# Nanobody variants against a Polyporaceae thioredoxin

Target, thioredoxin from Polyporaceae: MVVKAISGIEEYHSIINSDKVVLVEFWAQWCGPCRVMSPVFENMSNGTNGIQFFKVNIDDEDAISGEIGVRSIPMFVAFQHGRKIDQFIGASPPGLETLIHKVKASA

Starting nanobody, numbered sequentially along the chain: QVQLQESGGGLVQAGGSLRLSCKASGISLDDTLMTWYRQAPGKERELVALILNEDDRDTVDSVKGRFTISRDNVQNTVYLEMNNLKPEDTAVYYCNAFSLISLASYWGQGTQVTVSS

The two are predicted to dock like this:
């Protein structure tokens, strides 16, 4: 499944209130480390069942960024039933793999 | 038709070295994220190393300083140089190619690495 960009706070709330685990990458064009981590995130989405993958460009979505409190990117946040259940901040492919493995076990 | 062929596996004693190769055909490495994975018996497949270009590559902490990923665009081949091998490195090693253009993922058949104590 291709990673879908979230547009607007209403769509964001609808997505994170899912019964399924939702994983969201917070990124920006100016983010050098995102250049590697966004392709990594996209590739992992193709190999992972039971999790829905989305992305948010923080420059386009001030309200979303403000609500979750983005302080550093890339930031990966897992949601279920509207609640943040785990997160990983940083440009580490193994760190992201660990997050995905952990939250997949909860799904 | 995209194909990935791993080679270079085998049996080696602890402390030894191997170089794995992943030769790609039907895809250019220039627009491709290349990743090595491994899967030990009874375990889930895990990421080992990746390379997008000369400046953008990484290895997992457990192999950092021992394994090096590189590529040769002339031969369209990605390498995993494995030094100071340990019994816990024993696994089938798989090459994965993710096209940044088509967003498709491709897998090789795997090559066995066995490290004896």
């Amino acid at each position: 499944m291709v990673v879908k960009a979230i547009s607007g706070i209403e769509e964001y709330h609808s997505i994170i209130n899912s019964d399924k685990v939702v994983l969201v990458e917070f990124w920006a064009q100016w983010c050098g480390p995102c250049r590697v981590m966004s392709p990594v995130f996209e590739n992992m989405s193709n190999g992972t069942n039971g999790i829905q993958f989305f992305k948010v460009n923080i420059d386009d979505e001030d309200a979303i960024s403000g609500e979750i409190g983005v302080r550093s990117i890339p930031m990966f946040v897992a949601f279920q039933h509207g609640r943040k259940i785990d997160q990983f901040i940083g440009a580490s492919p193994p760190g992201l793999e660990t997050l995905i493995h952990k939250v997949k076990a909860s799904a | 038709q995209v194909q990935l062929q791993e080679s270079g596996g085998g049996l080696v004693q602890a402390g030894g070295s191997l170089r794995l190769s992943c030769k790609a055909s039907g895809i250019s490495l220039d627009d491709t994220l290349m990743t090595w994975y491994r899967q030990a018996p009874g375990k889930e497949r895990e990421l080992v190393a990746l390379i997008l270009n000369e400046d953008d590559r990484d290895t997992v902490d457990s192999v950092k300083g021992r394994f090096t990923i590189s590529r040769d665009n002339v031969q369209n081949t990605v390498y995993l140089e494995m030094n100071n091998l340990k019994p816990e490195d024993t696994a089938v090693y798989y090459c994965n190619a993710f096209s940044l253009i088509s967003l498709a993922s491709y897998w090789g058949q795997g090559t066995q690495v066995t490290v004896s104590s």

All structures here were modeled, and every binding outcome is a prediction drawn from them, not a measurement.

## Variant 1: N53G+R57P

Neither N53 nor R57, both in the binder's CDR2, had a steady target contact. The takeaway for N53G+R57P: predicted binding improved over the starting design. G53 and P57 made no steady contacts either. Glycine permits tight turns and proline stiffens the backbone, so loop shape may have benefited. This became the reference, the best design so far and the base for further changes.

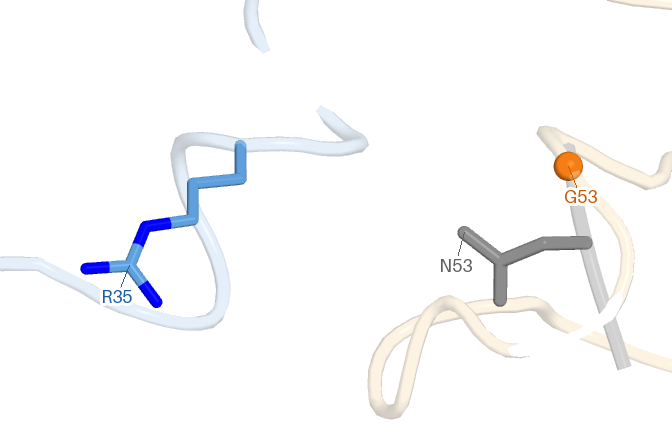
N53G near target R35, with the old side chain gray, the new one orange and target residues blue. Dashes in these pictures mark polar contacts in a single prediction; the description keeps to bonds found in a majority of the models.

## Variant 2: D58S+L100P

The binder's D58 (CDR2) grazed target G32, P33, R35 and V36, while its L100 (CDR3) rested on target P39. The read on D58S+L100P: a large loss in predicted affinity. S58 lay against target P93, and P100 still met P39. Proline may have distorted CDR3, but neither change was tested alone.

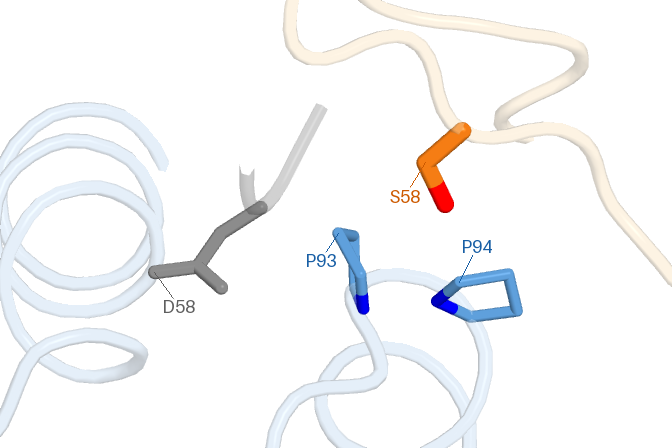
D58S with target P93 and P94, the old binder overlaid on the new pose.

## Variant 3: L29F+L103H

The binder's L29 (CDR1) had no steady contact, and its L103 (CDR3) made a backbone hydrogen bond to target N46. The predicted verdict on L29F+L103H was beneficial. H103 kept that bond, packed against target V2 and E42, hydrogen-bonded to E42 and paired backbone to backbone with target M1. F29 stayed out of steady contact. Histidine's polar ring plausibly suited the acidic E42, though the gain belonged to the pair. Both changes entered the reference.

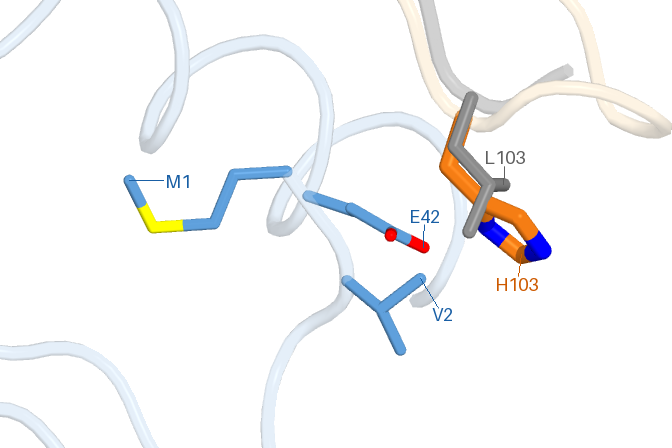
L103H with target M1, V2 and E42.

## Variant 4: S105T

The binder's S105 (CDR3) hydrogen-bonded to target N43 and N46. The takeaway for S105T: modeled binding improved. T105 kept both bonds and also packed against N46. Threonine retains the hydroxyl and adds a methyl group, which probably supplied packing without sacrificing polar partners. T105 was carried into the reference.

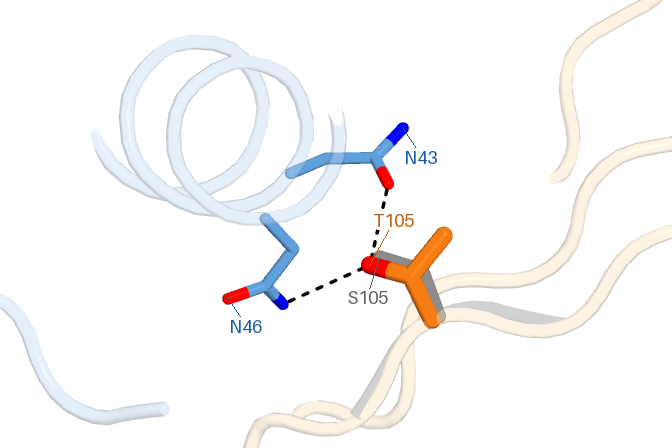
S105T with target N43 and N46.

## Variant 5: D58I+S99D

The binder's D58 now only brushed target P93, and its S99 (CDR3) had no steady contact. The read on D58I+S99D: a steep drop in predicted affinity. The model could not place the binder reliably, leaving no contacts to explain the loss. Either change may have disturbed its loop.

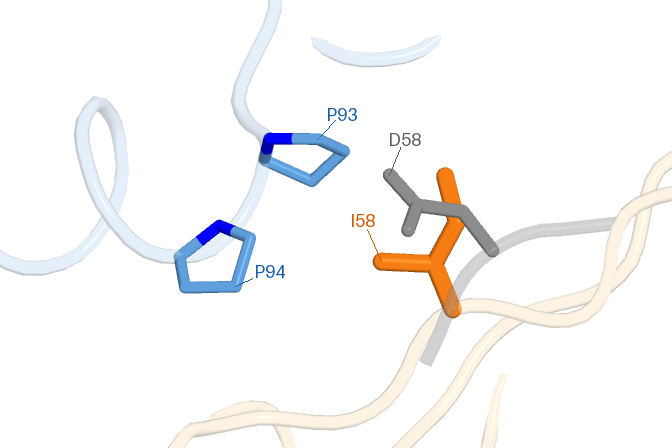
D58I with target P93 and P94.

## Variant 6: F98S

The binder's F98 (CDR3) lay across P39, E42 and N43 on a target helix. The predicted verdict on F98S was strongly detrimental. No dependable binding mode emerged. Serine was probably too small to replace a ring spanning that stretch of helix.

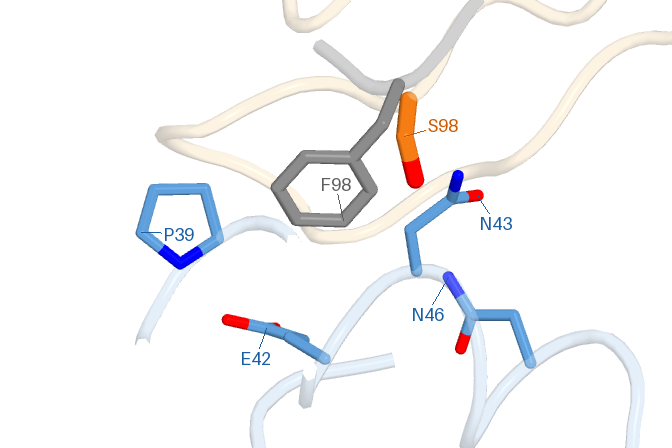
F98S overlaid on the earlier design's pose, with target P39, E42, N43 and N46.

## Variant 7: F98L

Leucine, hydrophobic but not aromatic, replaced the same binder ring over target P39, E42 and N43. The takeaway for F98L: predicted binding deteriorated sharply. The complex was again uncertain. Together with F98S, this suggested that the site needed phenylalanine's broad, flat face as well as its hydrophobicity.

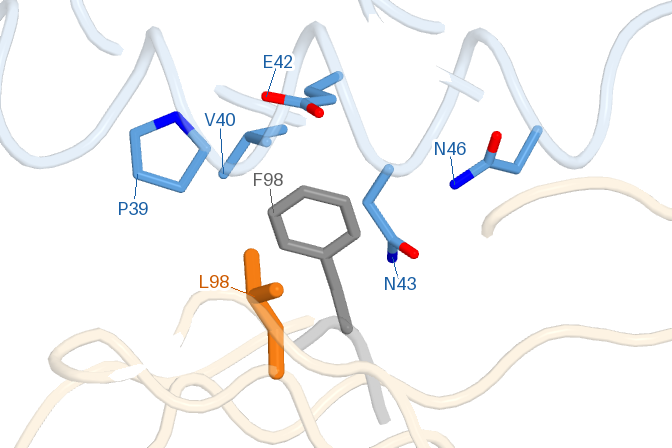
F98L with target P39, V40, E42, N43 and N46.

## Variant 8: D58I+I101D

The binder's D58 grazed target P93, and its I101 (CDR3) had no steady partner. The read on D58I+I101D: a large loss in expected affinity. I58 packed against P93 and D101 made no steady contact, so the contacts did not explain the result. Both D58I variants also put an aspartate in CDR3, leaving the cause unresolved.

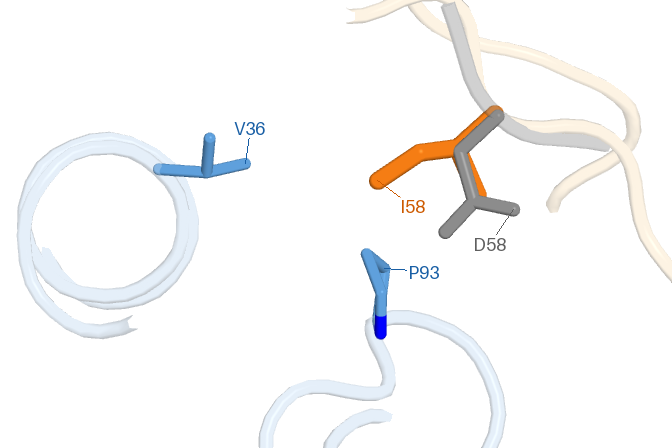
D58I with target V36 and P93.

## Variant 9: L52F

The binder's L52 (CDR2) sat against target V36. The predicted verdict on L52F was severely detrimental. The binder's position could no longer be trusted. A larger, rigid ring may have crowded a spot where leucine already fitted the valine.

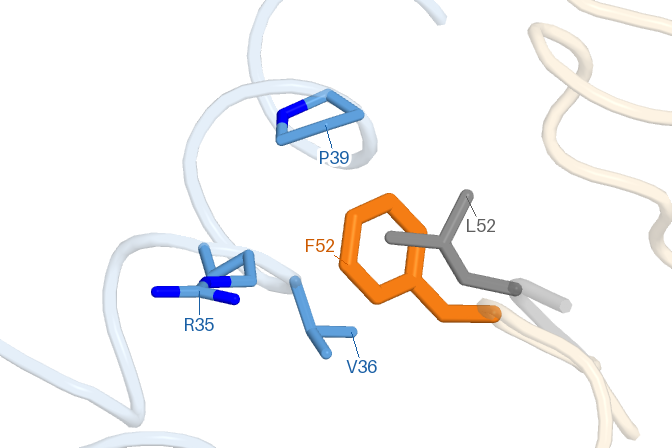
L52F overlaid on the earlier design's pose, with target R35, V36 and P39.

## Variant 10: L33F+L100I

The binder's L33 (CDR1) covered target P39 and V40, and its L100 also touched P39. The takeaway for L33F+L100I: modeled binding deteriorated greatly. No credible arrangement was found. Both replacements were hydrophobic, suggesting that shape mattered around P39, whether the problem was the added ring, the shifted branch or both.

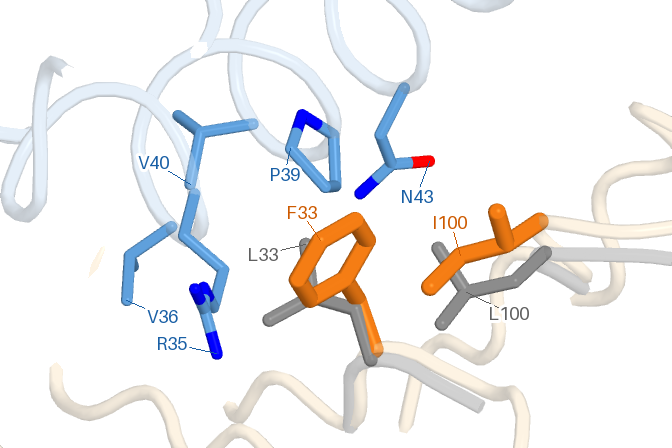
L33F+L100I overlaid on the earlier design's pose, with target R35, V36, P39, V40 and N43.

## Variant 11: L33V+D56V

The binder's L33 rested on target P39 and V40, while its D56 (CDR2) only skimmed target V36. The read on L33V+D56V: a major loss in predicted affinity. The docking was unresolved. The shorter V33 may have left a gap, although removing D56's charge could also have contributed.

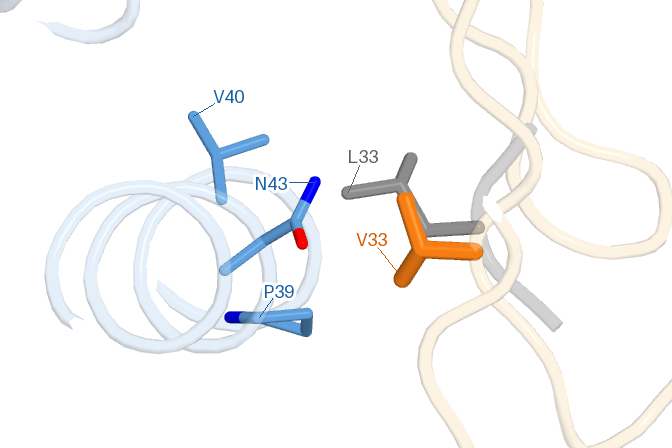
L33V with target P39, V40 and N43.

## Variant 12: H103M+T105K

The binder's H103 engaged target M1, V2, E42 and N46, and its T105 bonded to target N43 and N46. The predicted verdict on H103M+T105K was strongly detrimental. The model gave no reliable complex. Two long, flexible side chains probably could not reproduce the short-range hydrogen bonds of the ring and hydroxyl.

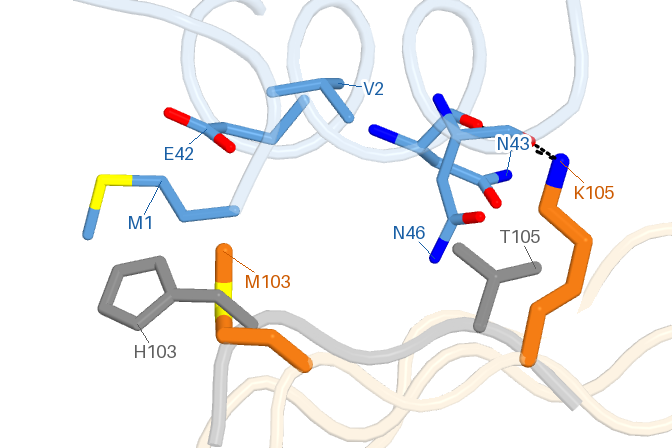
H103M+T105K with target M1, V2, E42, N43 and N46.

## Variant 13: L33Y+T105H

The binder's L33 met target P39 and V40, and its T105 met target N43 and N46. The takeaway for L33Y+T105H: expected binding fell steeply. The binder's placement was doubtful. Either new ring may have been too bulky against the helix.

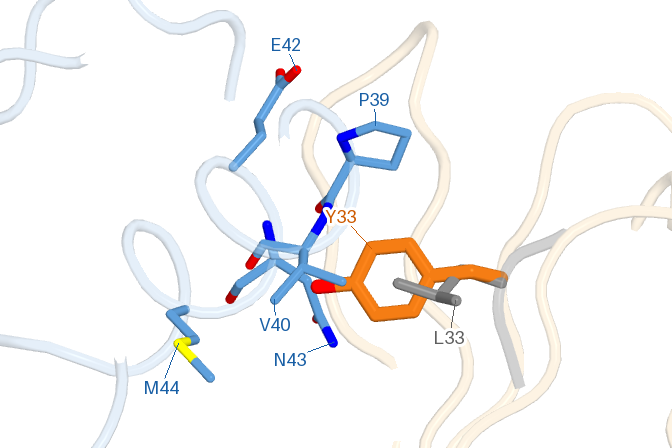
L33Y overlaid on the earlier design's pose, with target P39, V40, E42, N43 and M44.

## Variant 14: H103F

The binder's H103 lay by the target's N-terminal M1 and V2 and hydrogen-bonded to target E42. The read on H103F: a large loss in predicted affinity. No trustworthy contacts could be assigned. Phenylalanine keeps a ring but lacks histidine's nitrogens, pointing to a need for polarity beside E42. It was also bulkier than the leucine tolerated there earlier.

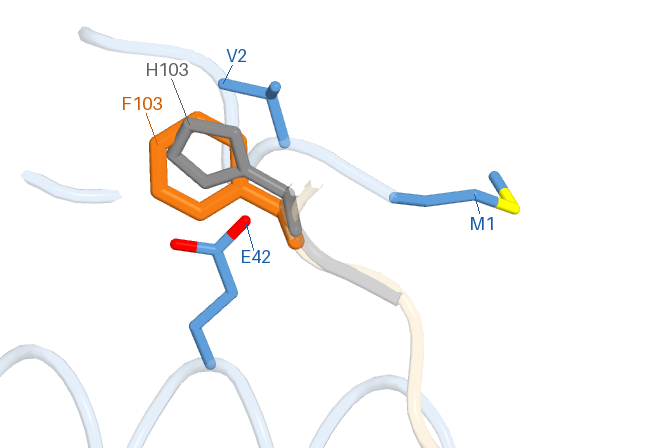
H103F overlaid on the earlier design's pose, with target M1, V2 and E42.

## Variant 15: L33R

Arginine replaced the binder's L33 over target P39 and V40. The predicted verdict on L33R was heavily detrimental. The complex was poorly defined. A long, charged side chain probably suited this nonpolar patch badly. With the paired F, V and Y variants, this hinted at a preference for leucine's size and hydrophobicity.

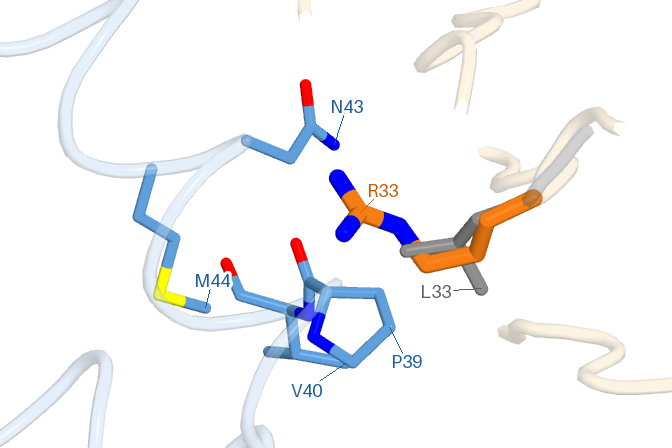
L33R overlaid on the earlier design's pose, with target P39, V40, N43 and M44.

## Variant 16: F98L+H103F

The binder's F98 covered target P39, E42 and N43, and its H103 contacted target M1, V2, E42 and N46. The takeaway for F98L+H103F: predicted binding deteriorated sharply. No convincing pose appeared. Each change had been costly alone, and a phenyl ring at 103 apparently could not compensate for the one lost at 98.

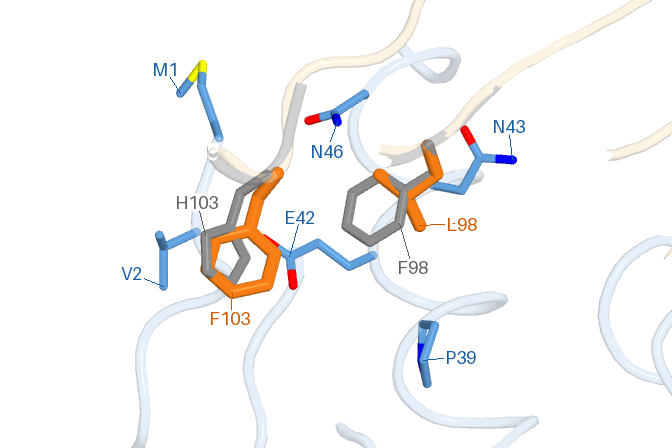
F98L+H103F overlaid on the earlier design's pose, with target M1, V2, P39, E42, N43 and N46.

## Variant 17: D56E

The binder's D56 only brushed target V36 in the reference. The read on D56E: probably no real difference in predicted affinity. The longer E56 formed a salt bridge with target R35, as D56 had in the starting design. Competition from water and the cost of ordering a flexible side chain may have offset it. The reference kept D56.

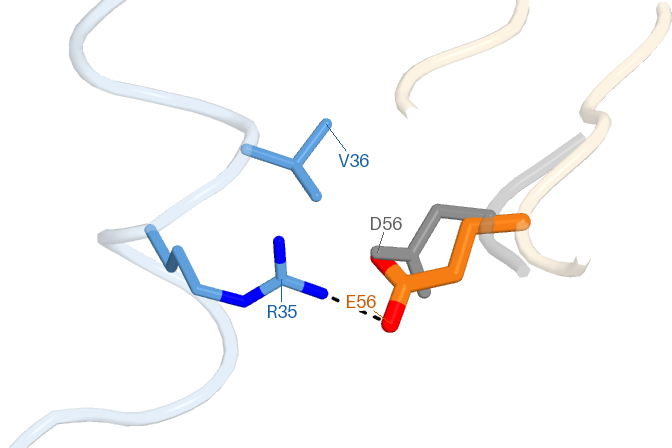
D56E with target R35 and V36.

## Variant 18: L50G+F98N

The binder's L50 (CDR2) leaned on target P93, and its F98 on target P39, E42 and N43. The predicted verdict on L50G+F98N was strongly detrimental. The model settled on no reliable orientation. Both changes removed hydrophobic surface. Losing F98 could have been enough, so L50's own contribution remained unknown.

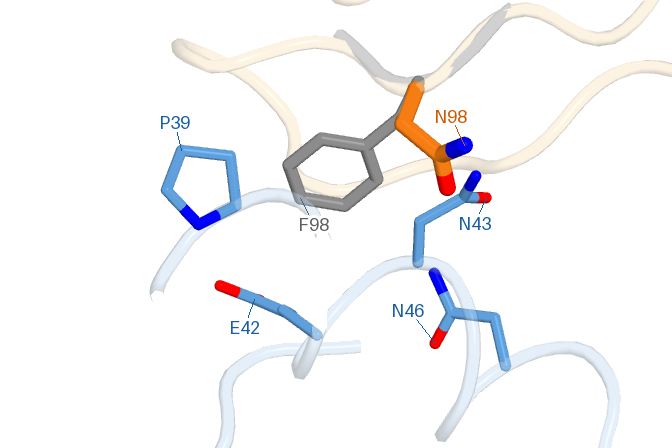
F98N overlaid on the earlier design's pose, with target P39, E42, N43 and N46.

## Best design and what the target favors

Variant 4 was the overall best, carrying L29F+N53G+R57P+L103H+S105T. It was predicted to bind far better than the start, with a confidently modeled interface.

Final sequence: QVQLQESGGGLVQAGGSLRLSCKASGISFDDTLMTWYRQAPGKERELVALILGEDDPDTVDSVKGRFTISRDNVQNTVYLEMNNLKPEDTAVYYCNAFSLISHATYWGQGTQVTVSS

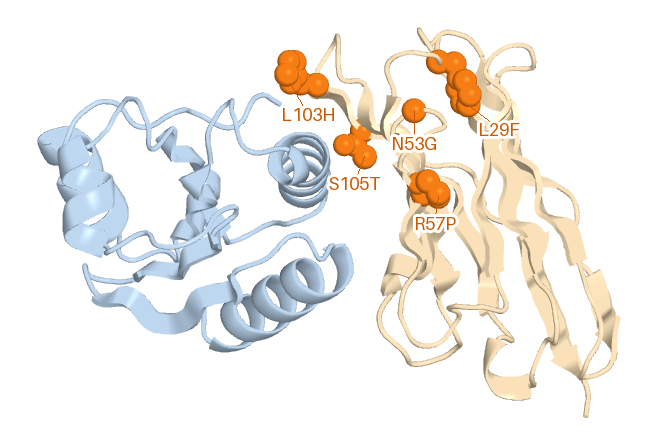
The whole final complex, with the target pale blue, the binder pale orange and side chains that differ from the start as orange spheres.

The predictions favored close-fitting hydrophobic side chains along the target's V36–V40 helical surface: binder L52 on V36, L33 on P39 and V40, and L100 on P39. Binder F98 extended that cover to target E42 and N43, and every variant replacing its ring fared much worse.

Further along, they favored compact polar groups that also pack: binder H103 by target E42 and the N-terminus, and T105 by target N43 and N46. Binder N96 added a hydrogen bond to N43. On the neighboring helical surface, binder L50 and V60 covered target P93 and P94, while the backbone of binder L47 bonded to target E97 and binder E44 to target H101. None of these supporting positions was tested alone.

The predictions argued against a smaller side chain at binder position 98, extra bulk at 52, a long charged residue at 33 and a nonpolar ring at 103. Paired changes also cautioned against resizing L33 or enlarging T105. A salt bridge to target R35 appeared optional, so the favored design kept its hydrophobic fit intact and added packing where hydrogen bonds were preserved.